# Side-chain substitutions in a minibinder against a Bacteroidota protein

The target was a carboxypeptidase regulatory-like domain-containing protein from Bacteroidota.

Target sequence: MFCGDVDRIFILFKLYFLNKNFGLMKALLFIIPLTIVSYSLYNHWNVSASPVIIRGKVVAKQSNVPVQQAYIHITAGEEEAITAKDGSFIIKTWQSLPVECTVEHKDFIKRKMTITDNNNLIIVLQAK

Starting minibinder sequence: PLEEVAEHFRRYLDLDALSEMINEAFDRHSAEEIIESLREFVEEAAERDEDYRFHARIFLYRLARLARQRYAGDPEAFMRIAEIILDFLAR

Backbone model:
């Protein structure tokens, strides 16, 4: 009582494909070329992912005096800025709004806030 | 080499120039020279006032970011750099 050799081999091959290699093997014939192309486009990191430009000023709460040399960061060491003498700053982020940012200054209380609008942002700091 | 970069940054507060100068230091010096210069910098900075240490933190954040990129192929060197920076920042 022996099953047909061809049918059994075919069934085992199918089961092996479905369990271990199915999605991987079939997908690889289409996915590998597509992945290579996508990887190349992604590696250009490039013009397709325009950064969000955030502009604003930092001022002191009571006086409305511009706060220069304030350190603003979304990602320290990368997405960061230091305010100019007029308190203005420009920061780039590749994250979508809203984003959290931190504003620090040696003479002011550190403030964390969420940025929802990228133009004419006014950040108010309270003196220590 | 890092002392000069940190001094220039503290004077001009120019983040783009900072990145260029850090990368130039990485190109001109070995990892061991960078590590020794960093150790000397953080030892002196720890004794300085709050204003100096504030700017030192900003410098060290950028240095750590660039070192991660530069030493991606030398994880031992990066980990030594990161340890020195993290020890200073924890103070």
């Amino acid at each position: 009582m022996f099953c047909g050799d061809v049918d059994r081999i075919f069934i085992l091959f199918k089961l092996y494909f479905l369990n271990k290699n199915f999605g991987l093997m079939k997908a690889l014939l289409f996915i590998i070329p597509l992945t290579i192309v996508s990887y190349s486009l992604y590696n250009h990191w490039n013009v397709s992912a325009s950064p969000v430009i955030i502009r604003g000023k930092v001022v002191a709460k009571q006086s409305n005096v511009p706060v220069q040399q304030a350190y603003i960061h979304i990602t320290a060491g990368e997405e960061e800025a230091i305010t100019a003498k007029d308190g203005s700053f420009i920061i780039k982020t590749w994250q979508s709004l809203p984003v959290e940012c931190t504003v620090e200054h040696k003479d002011f209380i550190k403030r964390k806030m969420t940025i929802t609008d990228n133009n004419n942002l006014i950040i108010v700091l309270q003196a220590k | 080499p890092l002392e000069e970069v940190a001094e220039h940054f503290r004077r001009y507060l120019d983040l783009d120039a900072l990145s260029e100068m850090i990368n130039e230091a990485f190109d001109r010096h070995s990892a061991e020279e960078i590590i020794e210069s960093l150790r000397e910098f953080v030892e002196e900075a720890a004794e300085r006032d709050e204003d100096y240490r504030f700017h030192a933190r900003i410098f060290l954040y950028r240095l750590a970011r660039l070192a991660r990129q530069r030493y991606a192929g030398d994880p031992e060197a990066f980990m030594r750099i990161a340890e020195i920076i993290l020890d200073f920042l924890a103070r």

All structures and binding outcomes described here were computed, and none was measured.

## L13I/F54P

In the starting binder, the loop residue Leu13 lay against the target's Gln69 and Ile82, while Phe54, on helix 4, rested on the target's Tyr71, Glu104 and His105. With isoleucine and proline in their places, the variant came out far behind in the prediction and could not be placed reliably. Proline removes the aromatic ring and tends to disrupt helices, making it the likelier cause, although L13I was not tested alone.

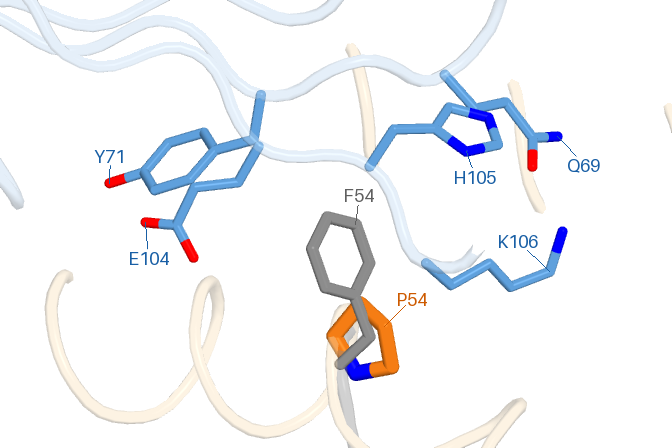
F54P near the target's Tyr71, Glu104 and His105, with the old side chain gray, the new one orange and target residues blue. Dashes in these pictures mark polar contacts in a single prediction; the text goes by what most predictions agree on, which may be fewer bonds.

## Y61H/R68A

Two binder residues on helix 4 were replaced: Tyr61, which touched the target's Tyr71 and Ala76, and Arg68, which had no persistent partner. The variant was predicted to bind worse than the starting design. His61 reached only Ala76, Ala68 made no lasting contact, and the binder's Phe54 also lost Tyr71. Reduced packing around this target tyrosine may explain the decline.

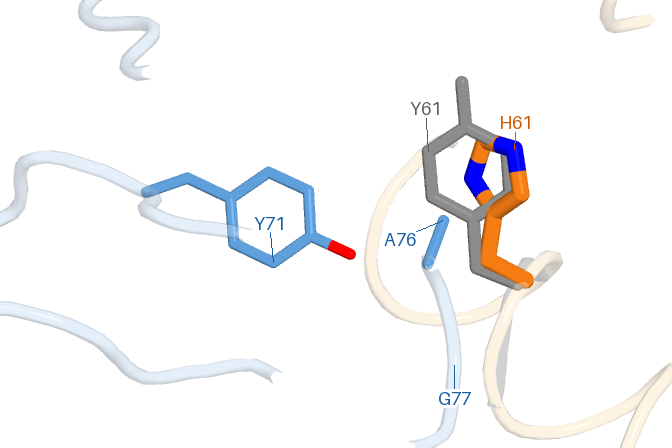
Y61H with the target's Tyr71, Ala76 and Gly77.

## L13Y/D51G

Tyrosine replaced the binder's Leu13, beside the target's Gln69 and Ile82, and glycine replaced Asp51, which lay against the target's Lys106 and formed a salt bridge with it. The pair underperformed in silico. Tyr13 kept both neighbours, but Gly51 only grazed Lys106. The binder shifted, separating its Phe54 and Ile58 from the target's Tyr71 and Ile82, respectively. Either the lost charge pair or the bulkier loop residue could have displaced helix 4.

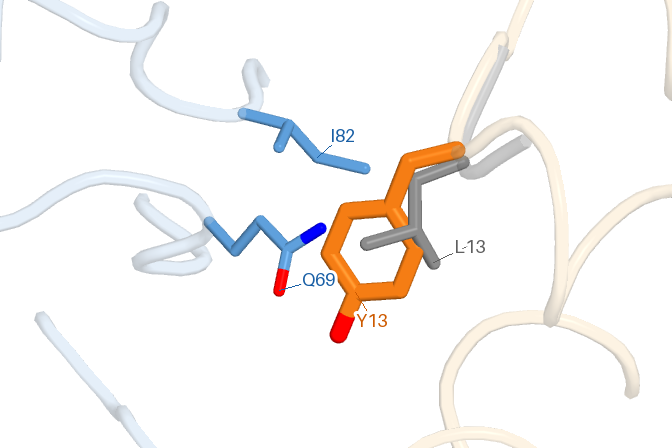
L13Y beside the target's Gln69 and Ile82.

## F54T/R65W

The binder's Phe54, seated on the target's Tyr71, Glu104 and His105, became threonine. Further along helix 4, tryptophan replaced Arg65, which touched the target's Gly77 and Glu78 and paired with the latter's charge. Predicted binding was much worse, and no dependable complex emerged. Threonine probably covered too little of the phenylalanine's site, though the bulky tryptophan may also have interfered.

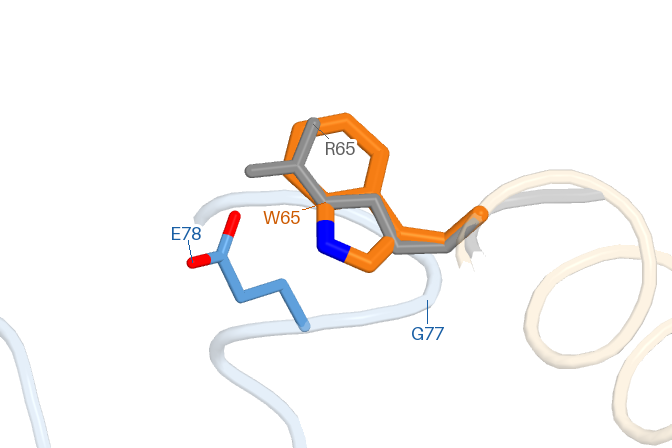
R65W near the target's Gly77 and Glu78.

## D51R/F54K

This variant put positive side chains in place of the binder's Asp51, the partner of the target's Lys106, and Phe54, which covered the target's Tyr71, Glu104 and His105. It fell far behind the running best in the prediction, with its position on the target unresolved. Arg51 would be expected to repel Lys106, and Lys54 offers no flat ring for packing, so either could have been responsible.

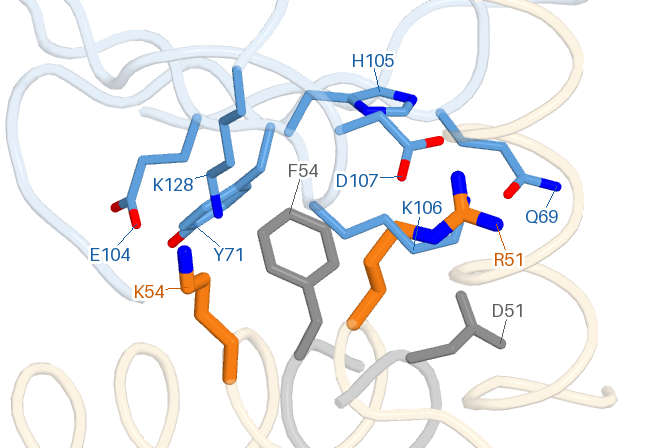
D51R and F54K with the target's Tyr71, Glu104, His105 and Lys106.

## F9N/L13E

The binder's Phe9, on helix 1, and Leu13 both leaned on the target's Ile82, with Leu13 also reaching Gln69. Changing them to asparagine and glutamate produced a variant that underperformed badly in silico and lacked a credible binding mode. The result suggested that Ile82 needs nonpolar cover, which an amide and a carboxylate supply poorly.

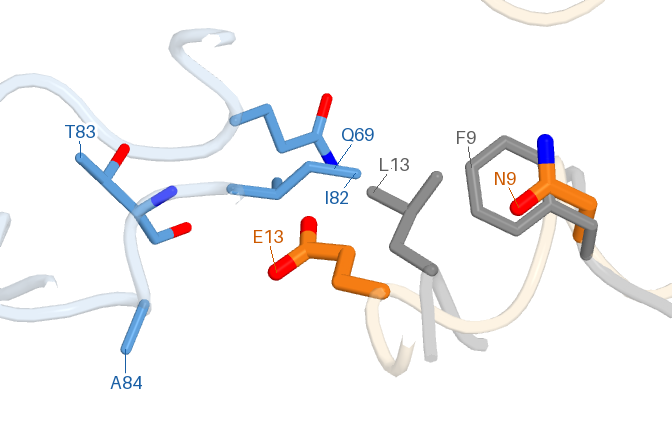
F9N and L13E near the target's Gln69 and Ile82.

## E50R/R57S

On helix 4 of the binder, Glu50 formed a salt bridge with the target's Lys128, and Arg57 formed another with the target's Glu104. With arginine at 50 and serine at 57, the design was predicted to bind worse. Neither new residue held a contact, and the binder's Phe54 came away from the target's Tyr71. Losing both charge pairs plausibly loosened this end of the helix.

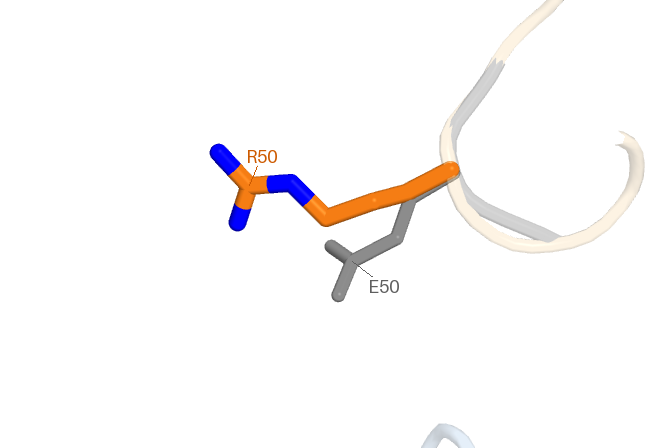
Close-up of E50R, with no target residue near enough to be drawn.

## R57K/Y61N

Lysine replaced the binder's Arg57, the partner of the target's Glu104, and asparagine replaced Tyr61, which rested on the target's Tyr71 and Ala76. The variant came out ahead in the prediction and became the running best, carrying both substitutions forward. Lys57 preserved the salt bridge, while Asn61 stayed against Ala76 and hydrogen-bonded to Tyr71. A compact amide may suit the tyrosine's hydroxyl better than a second ring does, although the two substitutions were not separated.

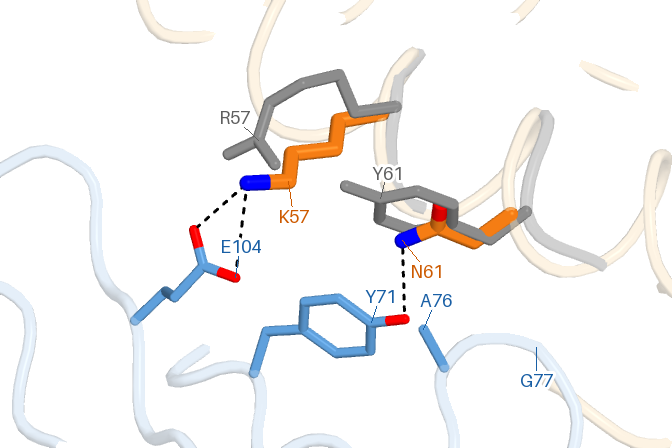
R57K and Y61N with the target's Tyr71, Ala76 and Glu104.

## L13Q/V42S

In the new running best, the binder's Leu13 touched only the target's Gln69, and Val42, on helix 3, had no regular target contact. Substituting glutamine and serine left the design behind in the prediction. Gln13 merely brushed Gln69 and Ile82, and Ser42 found no partner. Weaker loop packing was one possible cause, and a helix destabilized by serine was another.

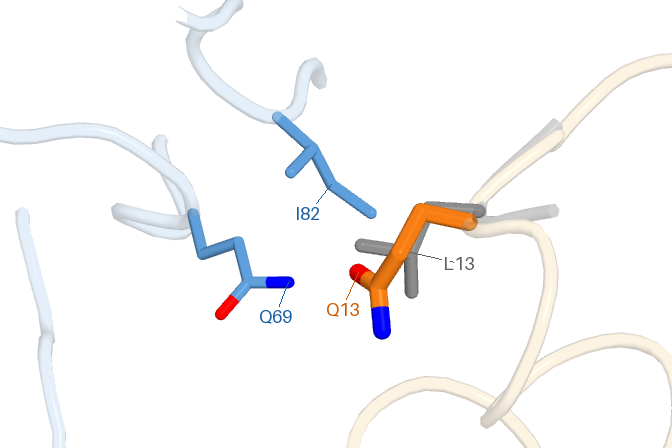
L13Q beside the target's Gln69 and Ile82.

## L13Q/R65A

Glutamine again replaced the binder's Leu13, next to the target's Gln69, while alanine replaced Arg65, which lay over the target's Gly77 and formed a salt bridge with Glu78. Predicted binding was essentially unchanged, and neither substitution was kept. Gln13 held Gln69, and Ala65 still touched Gly77 and Glu78, but the binder's Arg62 lost its packing and backbone hydrogen bond with Gly77. The salt bridge from position 65 thus appeared dispensable.

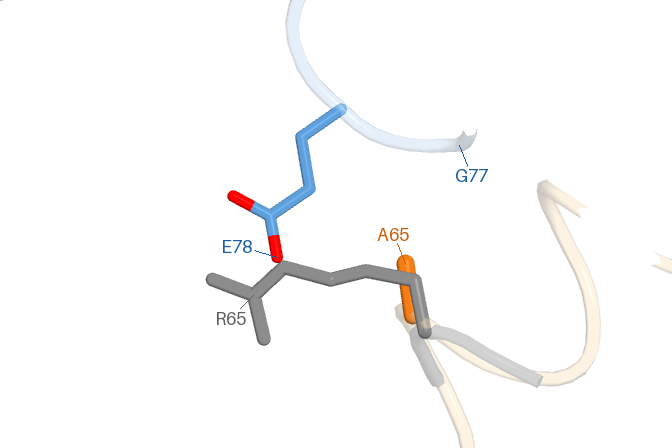
R65A with the target's Gly77 and Glu78.

## S37A/R65A

Alanine was introduced at the binder's Ser37, a helix 3 residue with no stable target contact, and at Arg65, which bordered the target's Gly77 and paired with Glu78. This variant outperformed the running best in silico and replaced it, adding both substitutions to R57K/Y61N. Ala65 packed against Gly77 and Glu78, the binder's Arg62 kept its hold on Gly77, and Ala37 made no lasting contact. The contacts did not explain the gain, though alanine's preference for helices may have helped at either site.

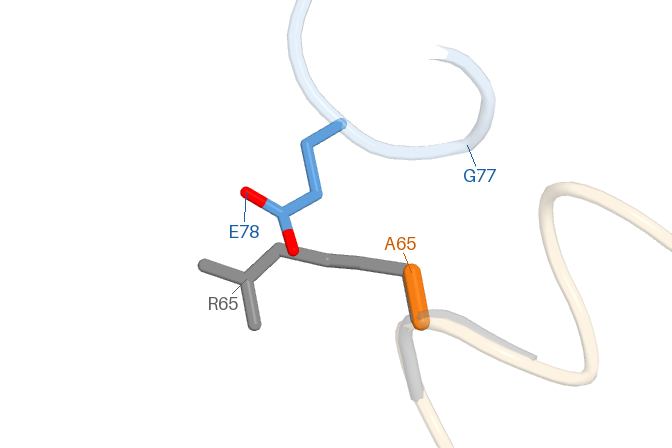
R65A alongside the target's Gly77 and Glu78.

## L15E/R62S

The binder's Leu15, on helix 2, covered the target's Glu80, Ala81 and Ile82. Its Arg62 lay on the target's Gly77, hydrogen-bonded to that residue's backbone and formed a salt bridge with Glu80. With glutamate at 15 and serine at 62, the variant was predicted to bind far worse and had no trustworthy placement. It would have brought a negative charge toward Glu80 while removing the positive one, probably a poor combination.

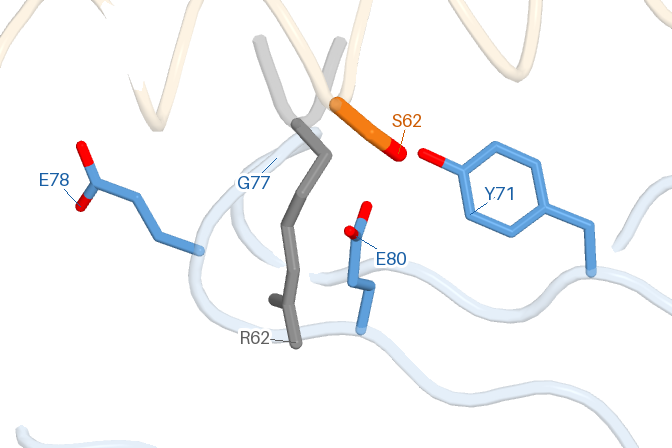
R62S near the target's Gly77, Glu78 and Glu80.

## I58V/R62Q

Valine shortened the binder's Ile58, which spanned the target's Tyr71 and Ile82, and glutamine replaced Arg62, the link to the target's Gly77 and Glu80. The prediction put this variant far behind, without a convincing bound arrangement. Glutamine can donate hydrogen bonds but lacks arginine's charge and reach, and valine may have left a gap in the nonpolar packing.

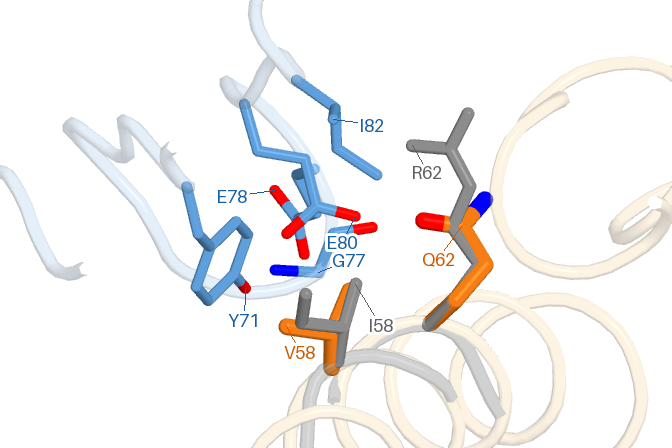
I58V and R62Q with the target's Tyr71, Gly77, Glu80 and Ile82.

## N61R/R68G

Arginine replaced the binder's Asn61, which hydrogen-bonded to the target's Tyr71 and touched Ala76. Glycine replaced Arg68, which by now formed a salt bridge with the target's Glu78. The variant underperformed by a wide margin in silico.

In a shifted complex, Arg61 kept Ala76 but exchanged the hydrogen bond for a salt bridge with the target's Glu104, and Gly68 had no partner. The binder's Arg62 gained packing on the target's Glu80, but its Glu50, Lys57 and Ile58 lost the target's Lys128, Glu104 and Ile82, respectively. Arg61 may have competed with Lys57, while glycine removed an anchor at the far end of the helix.

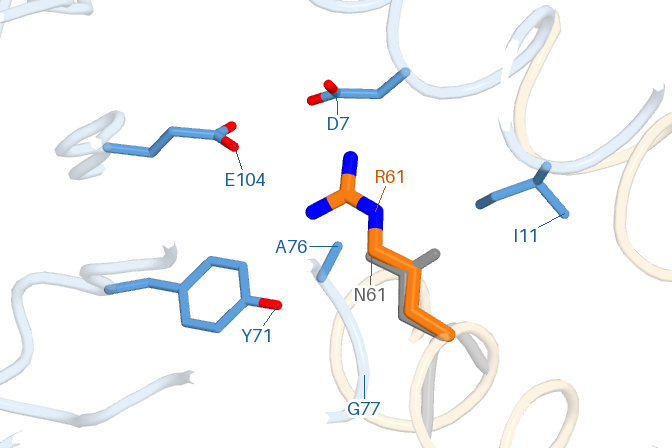
N61R with the target's Tyr71, Ala76 and Glu104.

## F54V/A65L

The binder's Phe54, lying across the target's Tyr71, Glu104 and His105, was reduced to valine, and Ala65, against the target's Gly77 and Glu78, was enlarged to leucine. Much worse binding was predicted, with no reliable docking. Every replacement of Phe54 had now accompanied a large loss, suggesting a need for its broad ring, although each came with a second substitution.

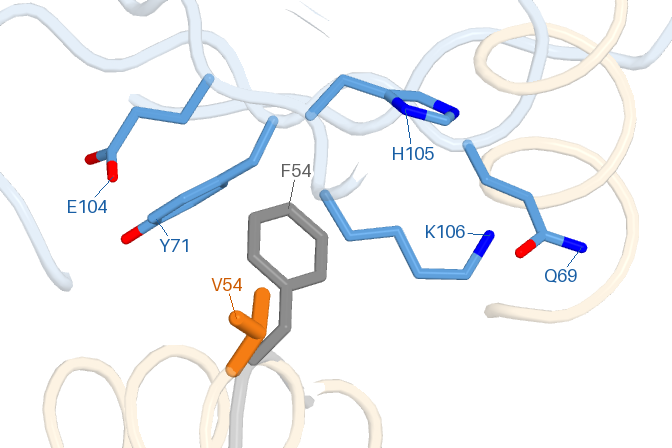
F54V near the target's Tyr71, Glu104 and His105.

## E50Y/D51E

The binder's Glu50 and Asp51, paired with the target's Lys128 and Lys106 respectively, became tyrosine and glutamate. The variant finished about level with the running best in the prediction and was not adopted. Both salt bridges disappeared, but Tyr50 hydrogen-bonded to Lys128, and both new residues packed against Lys106. These contacts apparently compensated, as lysine offers a long hydrocarbon stem as well as a charge.

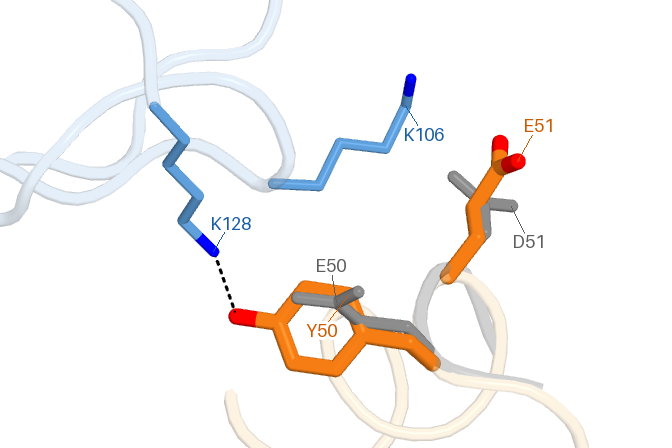
E50Y and D51E with the target's Lys106 and Lys128.

## N61R/A65R

Arginines replaced the binder's Asn61, beside the target's Tyr71 and Ala76, and Ala65, beside the target's Gly77 and Glu78. This design came out far behind in the prediction, and its binding mode was uncertain. Since earlier designs had accommodated Arg65, suspicion fell mainly on Arg61, though crowding of positive charges along helix 4 could have contributed.

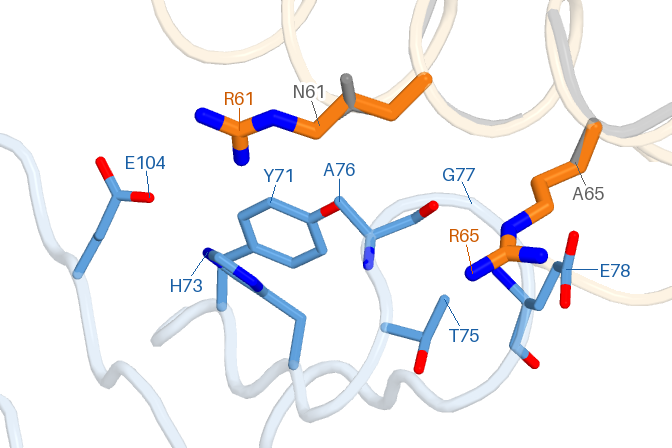
N61R and A65R near the target's Tyr71, Ala76, Gly77 and Glu78.

## R62A/A65G

Alanine replaced the binder's Arg62, which engaged the target's Gly77 and Glu80, and glycine replaced Ala65, which rested on the target's Gly77 and Glu78. The variant was predicted to bind far worse, yielding no well-defined complex. As with serine and glutamine at 62, loss of the arginine's interactions was a likely cause, perhaps compounded here by glycine loosening the helix.

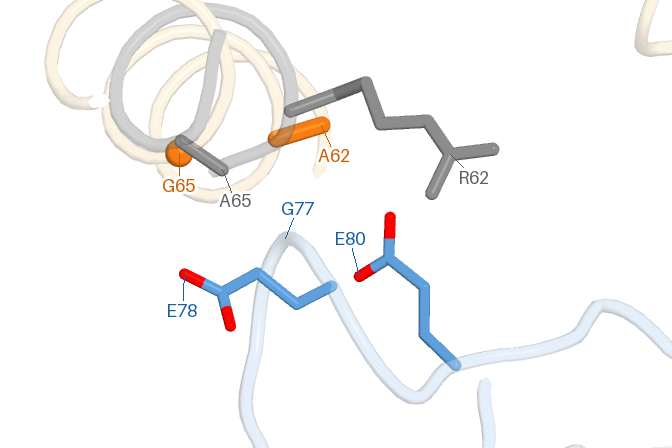
R62A and A65G with the target's Gly77, Glu78 and Glu80.

## What the target wants from a binder

The best design overall carried S37A/R57K/Y61N/R65A. It was predicted to bind far better than the starting design, and its interface was modelled with confidence.

Final sequence: PLEEVAEHFRRYLDLDALSEMINEAFDRHSAEEIIEALREFVEEAAERDEDYRFHAKIFLNRLAALARQRYAGDPEAFMRIAEIILDFLAR

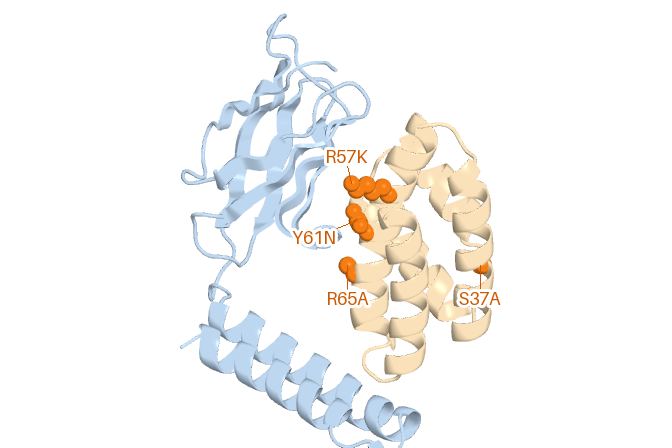
The final complex, with the target pale blue, the binder pale orange and side chains that differ from the start as orange spheres.

The predictions favored nonpolar cover for the target's Tyr71 and Ile82, supplied by the binder's Phe9, Leu15, Phe54 and Ile58. Binder position 13 seemed more forgiving, with glutamine tolerated in one pairing, although nothing improved on leucine.

Along the binder's helix 4, they favored Arg62 for the target's Gly77 backbone and Glu80, Lys57 for Glu104, and a compact Asn61 to hydrogen-bond with Tyr71. Alanine sufficed at 65, with Arg68 pairing with the target's Glu78. Binder positions 50 and 51 could meet the target's Lys128 and Lys106 through either salt bridges or packing with a hydrogen bond.

The predictions disfavored replacing the binder's Phe54 or Arg62, placing arginine at 50, 51 or 61, introducing acidic residues near the target's Glu80 and Ile82, and putting glycine or proline in helix 4. Because substitutions were always made in pairs, these preferences for individual positions remain inferences.